# Designing a nanobody against a helical face of an ArsR-type protein

A glycine, with no side chain to offer, sits in the middle of this binding site, flanked along its helix by an isoleucine, an arginine and several acidic residues. The target is a bacterial HTH arsR-type domain-containing protein, and the binder is a 114-residue nanobody. All structures and changes in binding described here are computed from modelled interfaces, not measured.

Target sequence: MKAKLPTEVLDQIAERFRVLAEPTRLKILNVLLGGEHTVSELVEETGLNQANVSKHLGLLRSMNFVDRRKEGLYAYYSVSDPSVGTLCDIMCGRLEAHAEEQIALLGSSD

Starting nanobody: QVQLQESGGGLVQAGGSLRLSCAASGSISDVLVVGWYRQAPGKQREFVAISDPVGTTYAGSVKGRFTISRDNAKNTVYLQMNSLEPEDTAVYYCNVLQEMRRYWGQGTQVTVSA

The two are predicted to dock like this:
Amino acid sequence: MKAKLPTEVLDQIAERFRVLAEPTRLKILNVLLGGEHTVSELVEETGLNQANVSKHLGLLRSMNFVDRRKEGLYAYYSVSDPSVGTLCDIMCGRLEAHAEEQIALLGSSD
Amino acid sequence: QVQLQESGGGLVQAGGSLRLSCAASGSISDVLVVGWYRQAPGKQREFVAISDPVGTTYAGSVKGRFTISRDNAKNTVYLQMNSLEPEDTAVYYCNVLQEMRRYWGQGTQVTVSA
Repeated sequence: MKAKLPTEVLDQIAERFRVLAEPTRLKILNVLLGGEHTVSELVEETGLNQANVSKHLGLLRSMNFVDRRKEGLYAYYSVSDPSVGTLCDIMCGRLEAHAEEQIALLGSSD
Repeated sequence: QVQLQESGGGLVQAGGSLRLSCAASGSISDVLVVGWYRQAPGKQREFVAISDPVGTTYAGSVKGRFTISRDNAKNTVYLQMNSLEPEDTAVYYCNVLQEMRRYWGQGTQVTVSA
């Protein structure tokens, strides 16, 4: 017998996806998957302003996608949920496969 | 950081077969998206095949002739190429997608003679 996921679990899953559904937050995560960074380093890497970066890091941290550690005067952020990279890899692969299927469909008559 | 090394290329007559291998130097146990691309002289690199958790997708020019597969125990990706045609002549590159990074091999030459 298979049991469906409870509604409460679906609500939590939806909120996690909602936090990931922002291009700016994905840009920050893309940089952080290469290693931990301070806010200043993320500003340099992303070209976003500091207030914007800090706001998005707060949202990502609230969903446990990133961790923050302090060392001296600096706060370092890192990806703490390995599923973030995996989800993005799957979506990237699906985008490419879908594009190739569409090219085959459209190009066959032309 | 993952390093990829292709092998199995060579010279083959039209109608022949080759199997390309792509060995990874680092762990790809969690890699879900792998692919093959090719580049003929003077042309742009083009898509050949991709494997992801949903299935496999092939370029129209190779569909039915080429098969992508992998062996997780050997940390290796394969491209079986059957019914080869001179138009398949190219350098073939494997690719994996891991943590939002694309990793490419050095390539292996496939030459198909008439």

Numbering is sequential along each chain and follows no antibody scheme. The nanobody's CDR1 lies by target Thr86, Ile90 and Gly93, and CDR2 by Gly93, Arg94 and Ala97. CDR3 reaches from target Asp89 to Asn30 and Leu33, while framework residues meet Glu96 and Glu100. Each trial changes the nanobody and is compared with the template, meaning the best design so far.

## Trial 1: aspartate 52 to tryptophan

Asp52 in CDR2 forms a salt bridge with target Arg94. With tryptophan here, the nanobody is likely a far poorer binder than the template. The model finds no convincing way to dock it, probably because the change both removes the arginine's charge partner and adds a bulky ring.

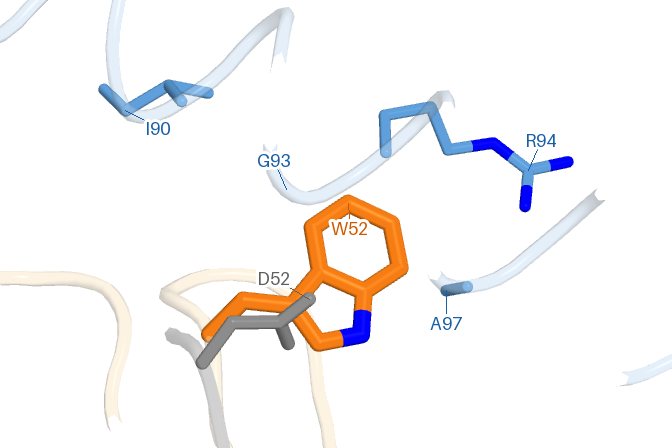
Aspartate 52 to tryptophan near target Ile90, Gly93, Arg94 and Ala97, with the old side chain gray, the new one orange and the target's residues blue. Here and below, any dashes link polar atoms that lie close in one sampled model; the text goes by what most predictions agree on, which may be fewer bonds.

## Trial 2: proline 53 to methionine, arginine 101 to tryptophan

Pro53 only grazes target Ile90, while Arg101 hydrogen-bonds to the side chain and backbone of target Asn30. Applied to the template, the pair is predicted to disfavor binding.

Met53 rests against Ile90. Trp101 lies on target Leu33 and Gly34 and keeps only the backbone bond to Asn30. Elsewhere, binder Thr57 reaches target Glu101, and binder Tyr37 stops packing against Glu96. The lost hydrogen bond may outweigh the added nonpolar contact, but either change could be responsible.

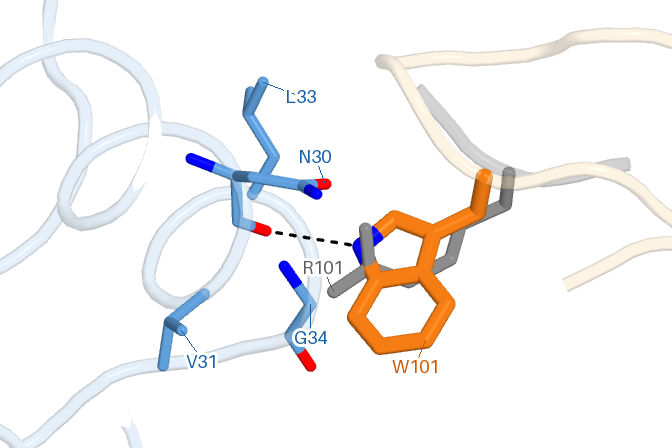
Arginine 101 to tryptophan beside target Asn30, Val31, Leu33 and Gly34.

## Trial 3: valine 31 to phenylalanine, threonine 56 to asparagine

Neither Val31 in CDR1 nor Thr56 in CDR2 makes lasting contact with the target. Together, the changes give a predicted affinity that is roughly conserved. Both new side chains also stay clear of the target, which probably explains the tolerance. A new hydrogen bond from binder Asp30 to target Thr86 brings no evident benefit, and the template stays.

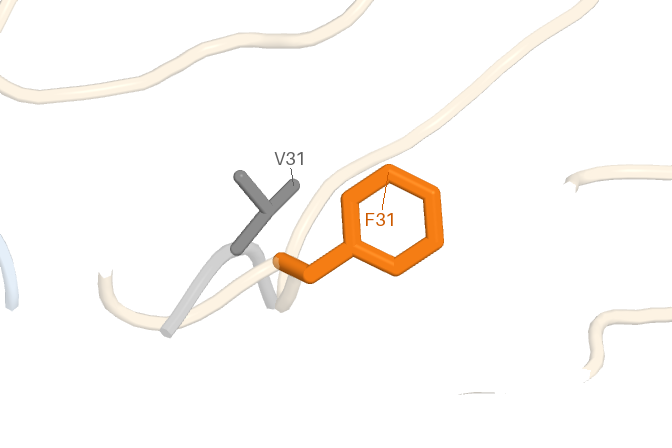
Valine 31 to phenylalanine, with no target residue near enough to draw.

## Trial 4: threonine 57 to serine, methionine 100 to aspartate

Thr57 touches target Ala97. Met100 nestles among target Asn30, Leu33 and Cys88, and its backbone hydrogen-bonds to Asp89. These changes are expected to lower affinity sharply, and no reliable complex emerges. Putting a carboxylate into a partly nonpolar niche next to Asp89 is a plausible cause, although the serine may contribute.

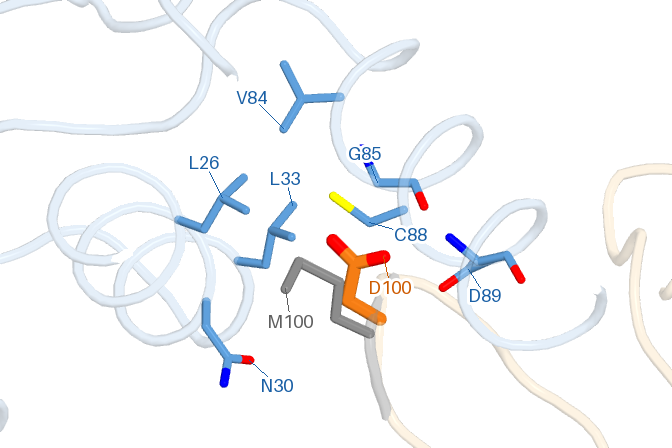
Methionine 100 to aspartate, laid onto the earlier design's pose, near target Leu26, Asn30, Leu33, Cys88 and Asp89.

## Trial 5: threonine 57 to leucine

This time Thr57, the contact with target Ala97, changes alone. The result is likely a poorer binder than the template.

Leu57 leans on Arg94 instead. Binder Val33 picks up Asp89 and Ile90, and Phe47 picks up Ala97, while Leu32 loses Ile90 and Ile50 loses Glu96. Such scattered effects suggest that the longer side chain nudges the whole nanobody into a less favorable position.

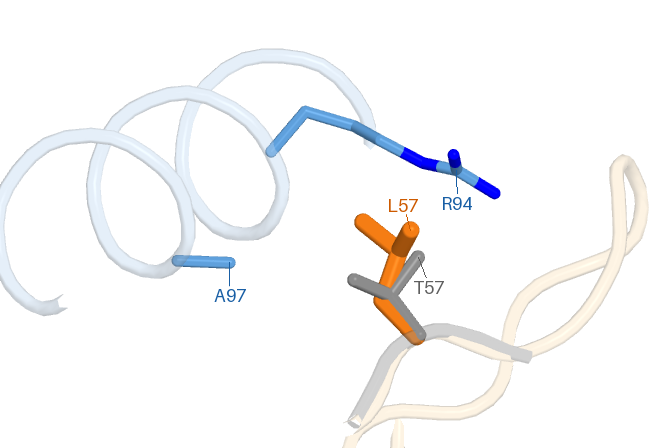
Threonine 57 to leucine near target Arg94 and Ala97, with the old binder laid onto the new pose.

## Trial 6: valine 54 to isoleucine, leucine 97 to phenylalanine

Val54 lies against target Arg94, and Leu97 in CDR3 against Asp89 and Cys92. Applied to the template, the two enlargements disfavor binding in the model. Both residues keep their partners, while binder Tyr37 loses its packing on Glu96. The extra bulk may fit less well, though this trial cannot say at which position.

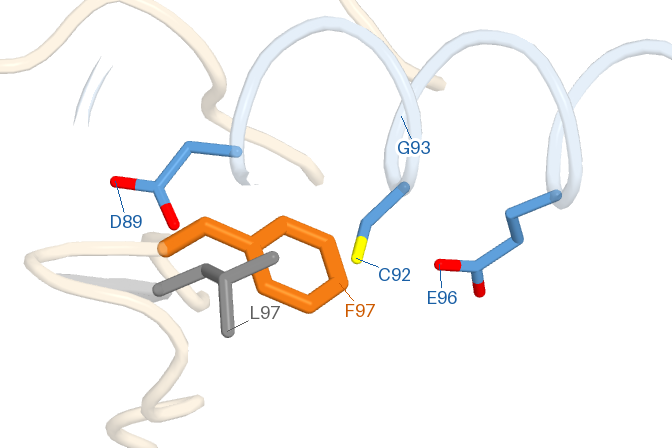
Leucine 97 to phenylalanine beside target Asp89, Cys92, Gly93 and Glu96.

## Trial 7: valine 54 to glutamate

Here an acid replaces the valine next to target Arg94. The predicted affinity is essentially conserved, so the change is not adopted. Glu54 lies along the arginine without forming a salt bridge. A nearby opposite charge apparently adds little, perhaps because binder Asp52 already pairs with Arg94.

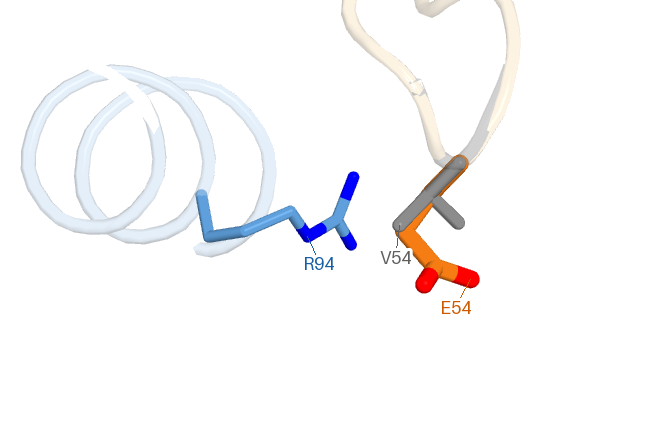
Valine 54 to glutamate next to target Arg94.

## Trial 8: leucine 32 to proline, proline 53 to valine

Leu32 covers target Thr86 and Ile90, and Pro53 just brushes Ile90. This pair is expected to raise affinity for the target, and both changes enter the template.

Pro32 sits against Asp89 and Ile90, and Val53 now makes full contact with Ile90. Two compact nonpolar residues may enclose that isoleucine more snugly, and proline may stiffen CDR1, but their contributions cannot be separated. Binder Tyr37 again loses its packing on Glu96, so that loss is a weak explanation for the earlier setbacks.

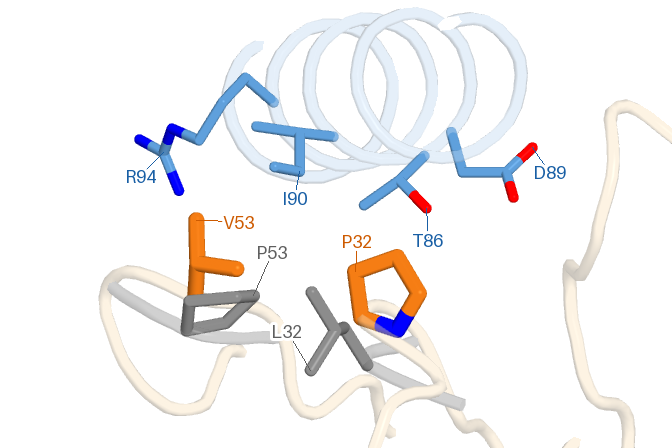
Leucine 32 to proline and proline 53 to valine around target Thr86, Asp89, Ile90 and Arg94.

## Trial 9: proline 32 to glycine, leucine 97 to isoleucine

Pro32 touches target Asp89 and Ile90, and Leu97 touches Asp89 and Cys92. With both replaced, the nanobody is likely a much poorer binder, and its placement on the target becomes uncertain. Glycine removes contact surface and loosens the loop, while isoleucine branches closer to the backbone than leucine. Either could spoil the fit around Asp89.

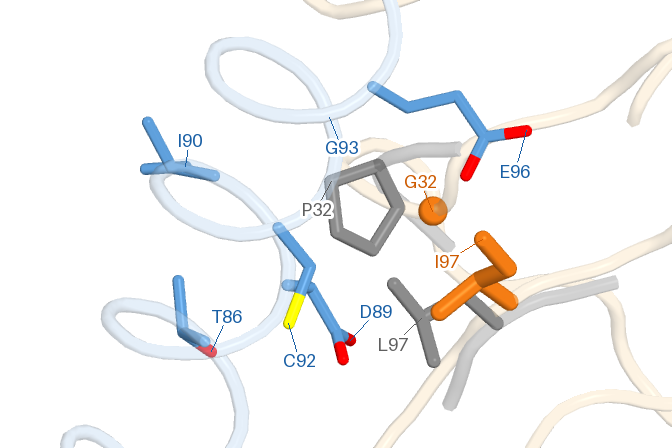
Proline 32 to glycine and leucine 97 to isoleucine near target Asp89, Ile90, Cys92 and Gly93.

## Trial 10: proline 32 to arginine, arginine 101 to lysine

Pro32 rests on target Asp89 and Ile90, while Arg101 holds Asn30 by both side chain and backbone. Applied to the template, these changes are predicted to disfavor binding.

Arg32 contacts Thr86 and Ile90 but forms no salt bridge with Asp89. Lys101 keeps only the backbone bond to Asn30, as tryptophan did. Lysine preserves the charge but lacks arginine's broad array of hydrogen-bond donors, which may account for part of the loss.

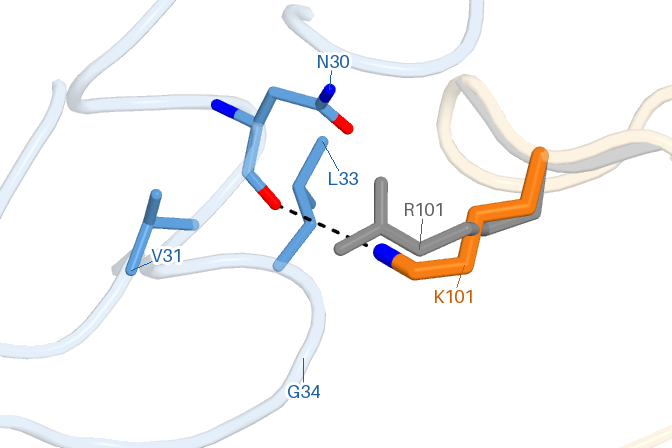
Arginine 101 to lysine beside target Asn30, Val31, Leu33 and Gly34.

## Trial 11: aspartate 52 to threonine, glutamate 99 to phenylalanine

Asp52 pairs with target Arg94. Glu99 touches Leu33 and bonds to Asp89 through its backbone. Introduced together, the changes give a predicted affinity that is severely compromised, with no dependable docking arrangement. Threonine cannot replace the salt bridge, and phenylalanine may crowd the start of the target helix, so both are suspects.

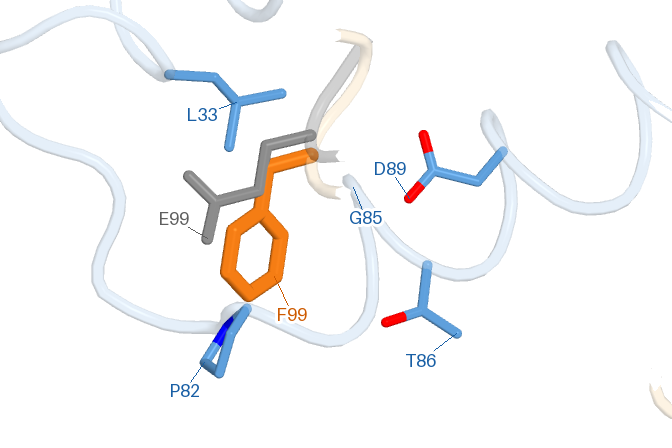
Glutamate 99 to phenylalanine near target Leu33, Pro82, Gly85, Thr86 and Asp89.

## Trial 12: valine 33 to tryptophan

Val33 sits directly on target Gly93. Tryptophan here is expected to lower affinity greatly. Trp33 stays on the glycine and even hydrogen-bonds to its backbone, but binder Ile50 shifts from Glu96 to Ala97 and Glu100. The glycine probably allows a close approach that a large ring obstructs.

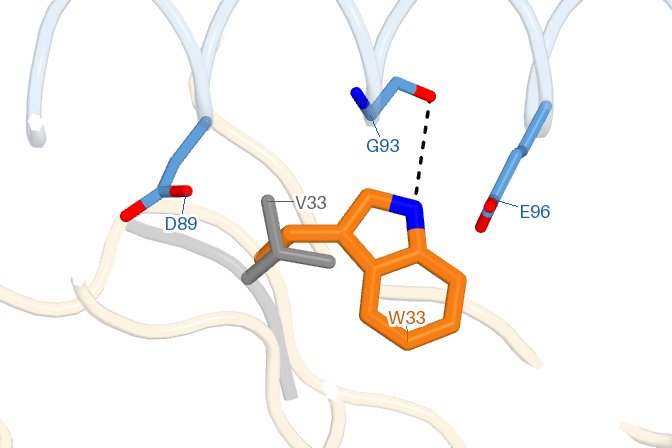
Valine 33 to tryptophan facing target Asp89, Gly93 and Glu96.

## Trial 13: glutamate 99 to glutamine

Glu99 contacts target Leu33, with its backbone bonded to Asp89. The glutamine version is likely a better binder and becomes the template.

Gln99 keeps the backbone bond and trades Leu33 for Gly85, while hydrogen-bonding to Thr86 and the backbone of Pro82. The amide can donate a hydrogen bond to a backbone carbonyl, which a charged carboxylate cannot. Removing negative charge near Asp89 may also help.

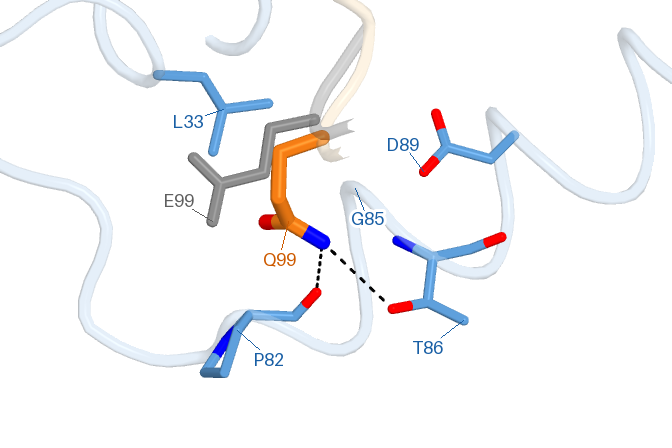
Glutamate 99 to glutamine among target Leu33, Pro82, Gly85, Thr86 and Asp89.

## Trial 14: threonine 57 to serine

In the current template, Thr57 touches target Ala97 and Glu101 and hydrogen-bonds to the latter. Serine is predicted to disfavor binding. It only skims both residues, the hydrogen bond disappears, and binder Asp52 loses its packing against Arg94. Threonine's methyl group probably fills space and orients the hydroxyl, without leucine's excess length.

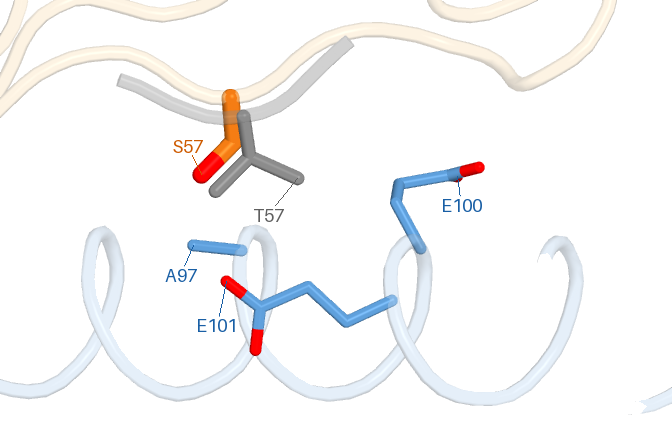
Threonine 57 to serine near target Ala97, Glu100 and Glu101.

## Trial 15: valine 33 to tyrosine

Another aromatic residue replaces the valine over target Gly93. The modelled affinity is compromised. Tyr33 still touches the glycine, and binder Ile50 gains Ala97, but Glu96 loses both Ile50 and its hydrogen bond from binder Tyr37. Thr57 also leaves Ala97. As with tryptophan, bulk here seems to displace neighboring contacts.

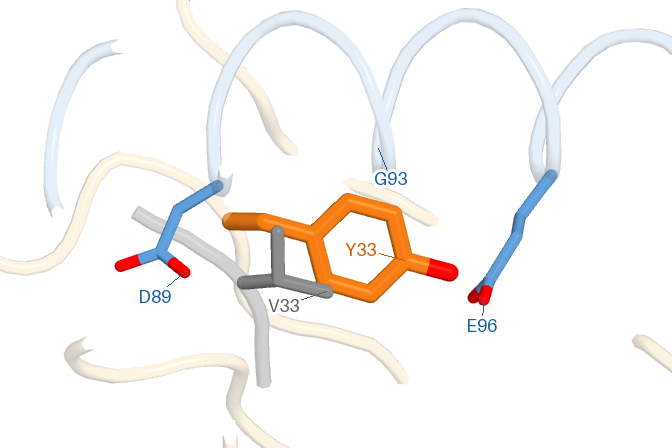
Valine 33 to tyrosine facing target Asp89, Gly93 and Glu96.

## Trial 16: arginine 101 to serine

Arg101, which hydrogen-bonds to target Asn30, now changes by itself. Serine is expected to lower affinity for the target. It makes no persistent contact, presumably because it is too short to reach. This isolates the arginine's value and fits the paired trials with tryptophan and lysine.

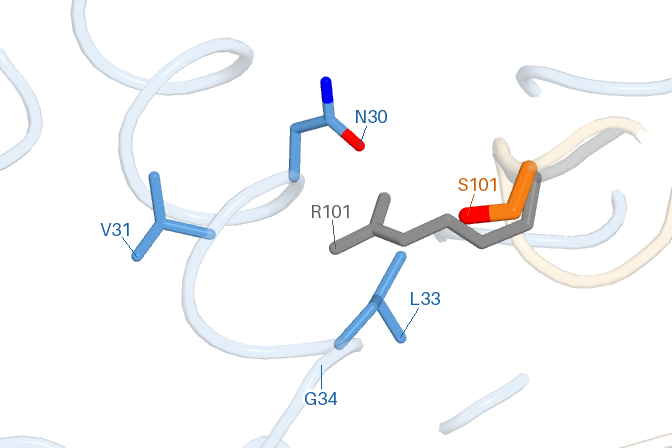
Arginine 101 to serine near target Asn30, Val31, Leu33 and Gly34.

## Trial 17: leucine 97 to phenylalanine, methionine 100 to leucine

Leu97 lies on target Asp89 and Cys92, and Met100 among Asn30, Leu33 and Cys88. The double variant is likely a far poorer binder than the template. All these partners remain, as does the backbone bond from position 100 to Asp89, so the contacts do not explain the drop.

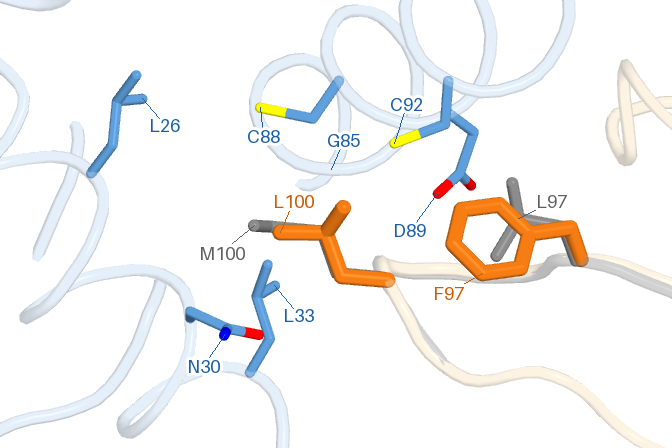
Methionine 100 to leucine and leucine 97 to phenylalanine near target Asn30, Leu33, Cys88, Asp89 and Cys92.

## Trial 18: leucine 97 to phenylalanine

Leu97, on target Asp89 and Cys92, now changes with Met100 left in place. Applied to the template, phenylalanine disfavors predicted binding, though less severely than the preceding pair. Its partners are unchanged, so a poorer shape match is only a guess. The comparison suggests that Leu100 carries its own cost, perhaps because a branched chain fits that niche less well than flexible methionine.

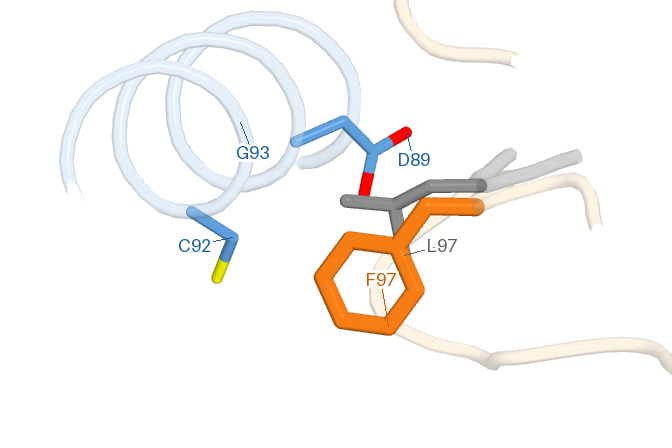
Leucine 97 to phenylalanine beside target Asp89, Cys92 and Gly93.

## Trial 19: aspartate 52 to valine

Asp52 both lies against target Arg94 and forms a salt bridge with it. Valine gives a predicted affinity that is compromised. Val52 touches Ile90, Gly93 and Arg94, and binder Ile50 gains Ala97, but the salt bridge is gone and binder Val54 leaves Arg94. Broader nonpolar contact apparently cannot repay the lost charge pair.

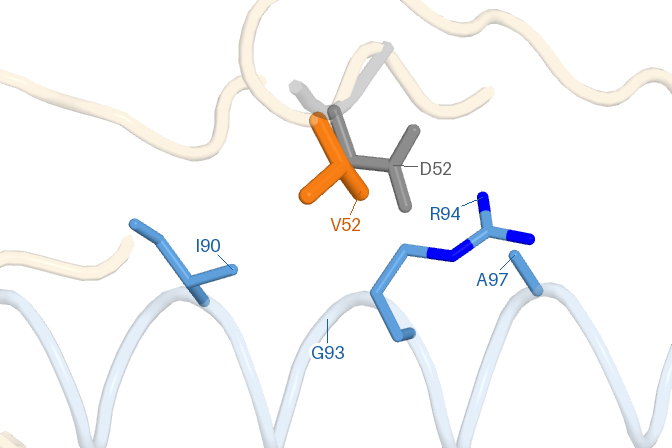
Aspartate 52 to valine near target Ile90, Gly93, Arg94 and Ala97.

## The resulting nanobody

The best design comes from trial 13 and carries leucine 32 to proline, proline 53 to valine and glutamate 99 to glutamine. It is predicted to bind far better than the starting nanobody, and its interface is modelled with confidence.

Final sequence: QVQLQESGGGLVQAGGSLRLSCAASGSISDVPVVGWYRQAPGKQREFVAISDVVGTTYAGSVKGRFTISRDNAKNTVYLQMNSLEPEDTAVYYCNVLQQMRRYWGQGTQVTVSA

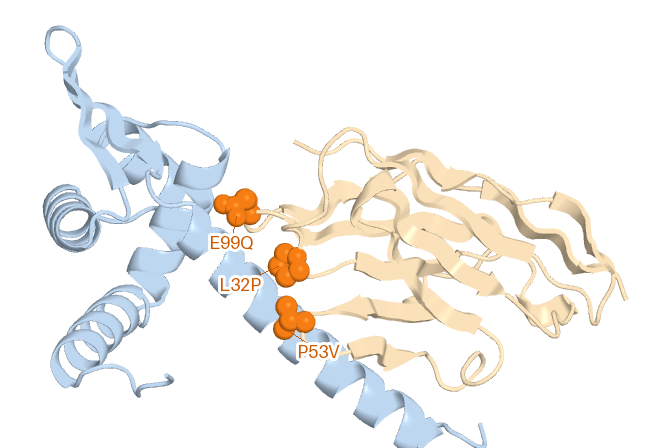
The final complex, with the target pale blue, the binder pale orange and the side chains that differ from the start as orange spheres.

## What this target wants from a binder

The predictions favor well-matched polar partners: binder Asp52 for target Arg94, Arg101 for Asn30, Thr57 for Glu101, and a neutral amide, Gln99, for Thr86 and the Pro82 backbone. Binder Tyr37 and Arg102 also engage target Glu96, though neither is varied here.

Between these, the predictions favor modest nonpolar side chains: binder Val33 over target Gly93, Pro32 and Val53 together around Ile90, Leu97 on Asp89 and Cys92, and Met100 by Leu33 and Cys88. Binder positions 31, 54 and 56 appear more forgiving.

They disfavor aromatic rings at binder positions 33 and 97, removing the acid at 52, shortening Arg101, and swapping Thr57 for serine or leucine. Replacing Met100 also looks costly, although that evidence comes from paired changes. On this surface, added bulk or new contacts do not by themselves improve predicted binding.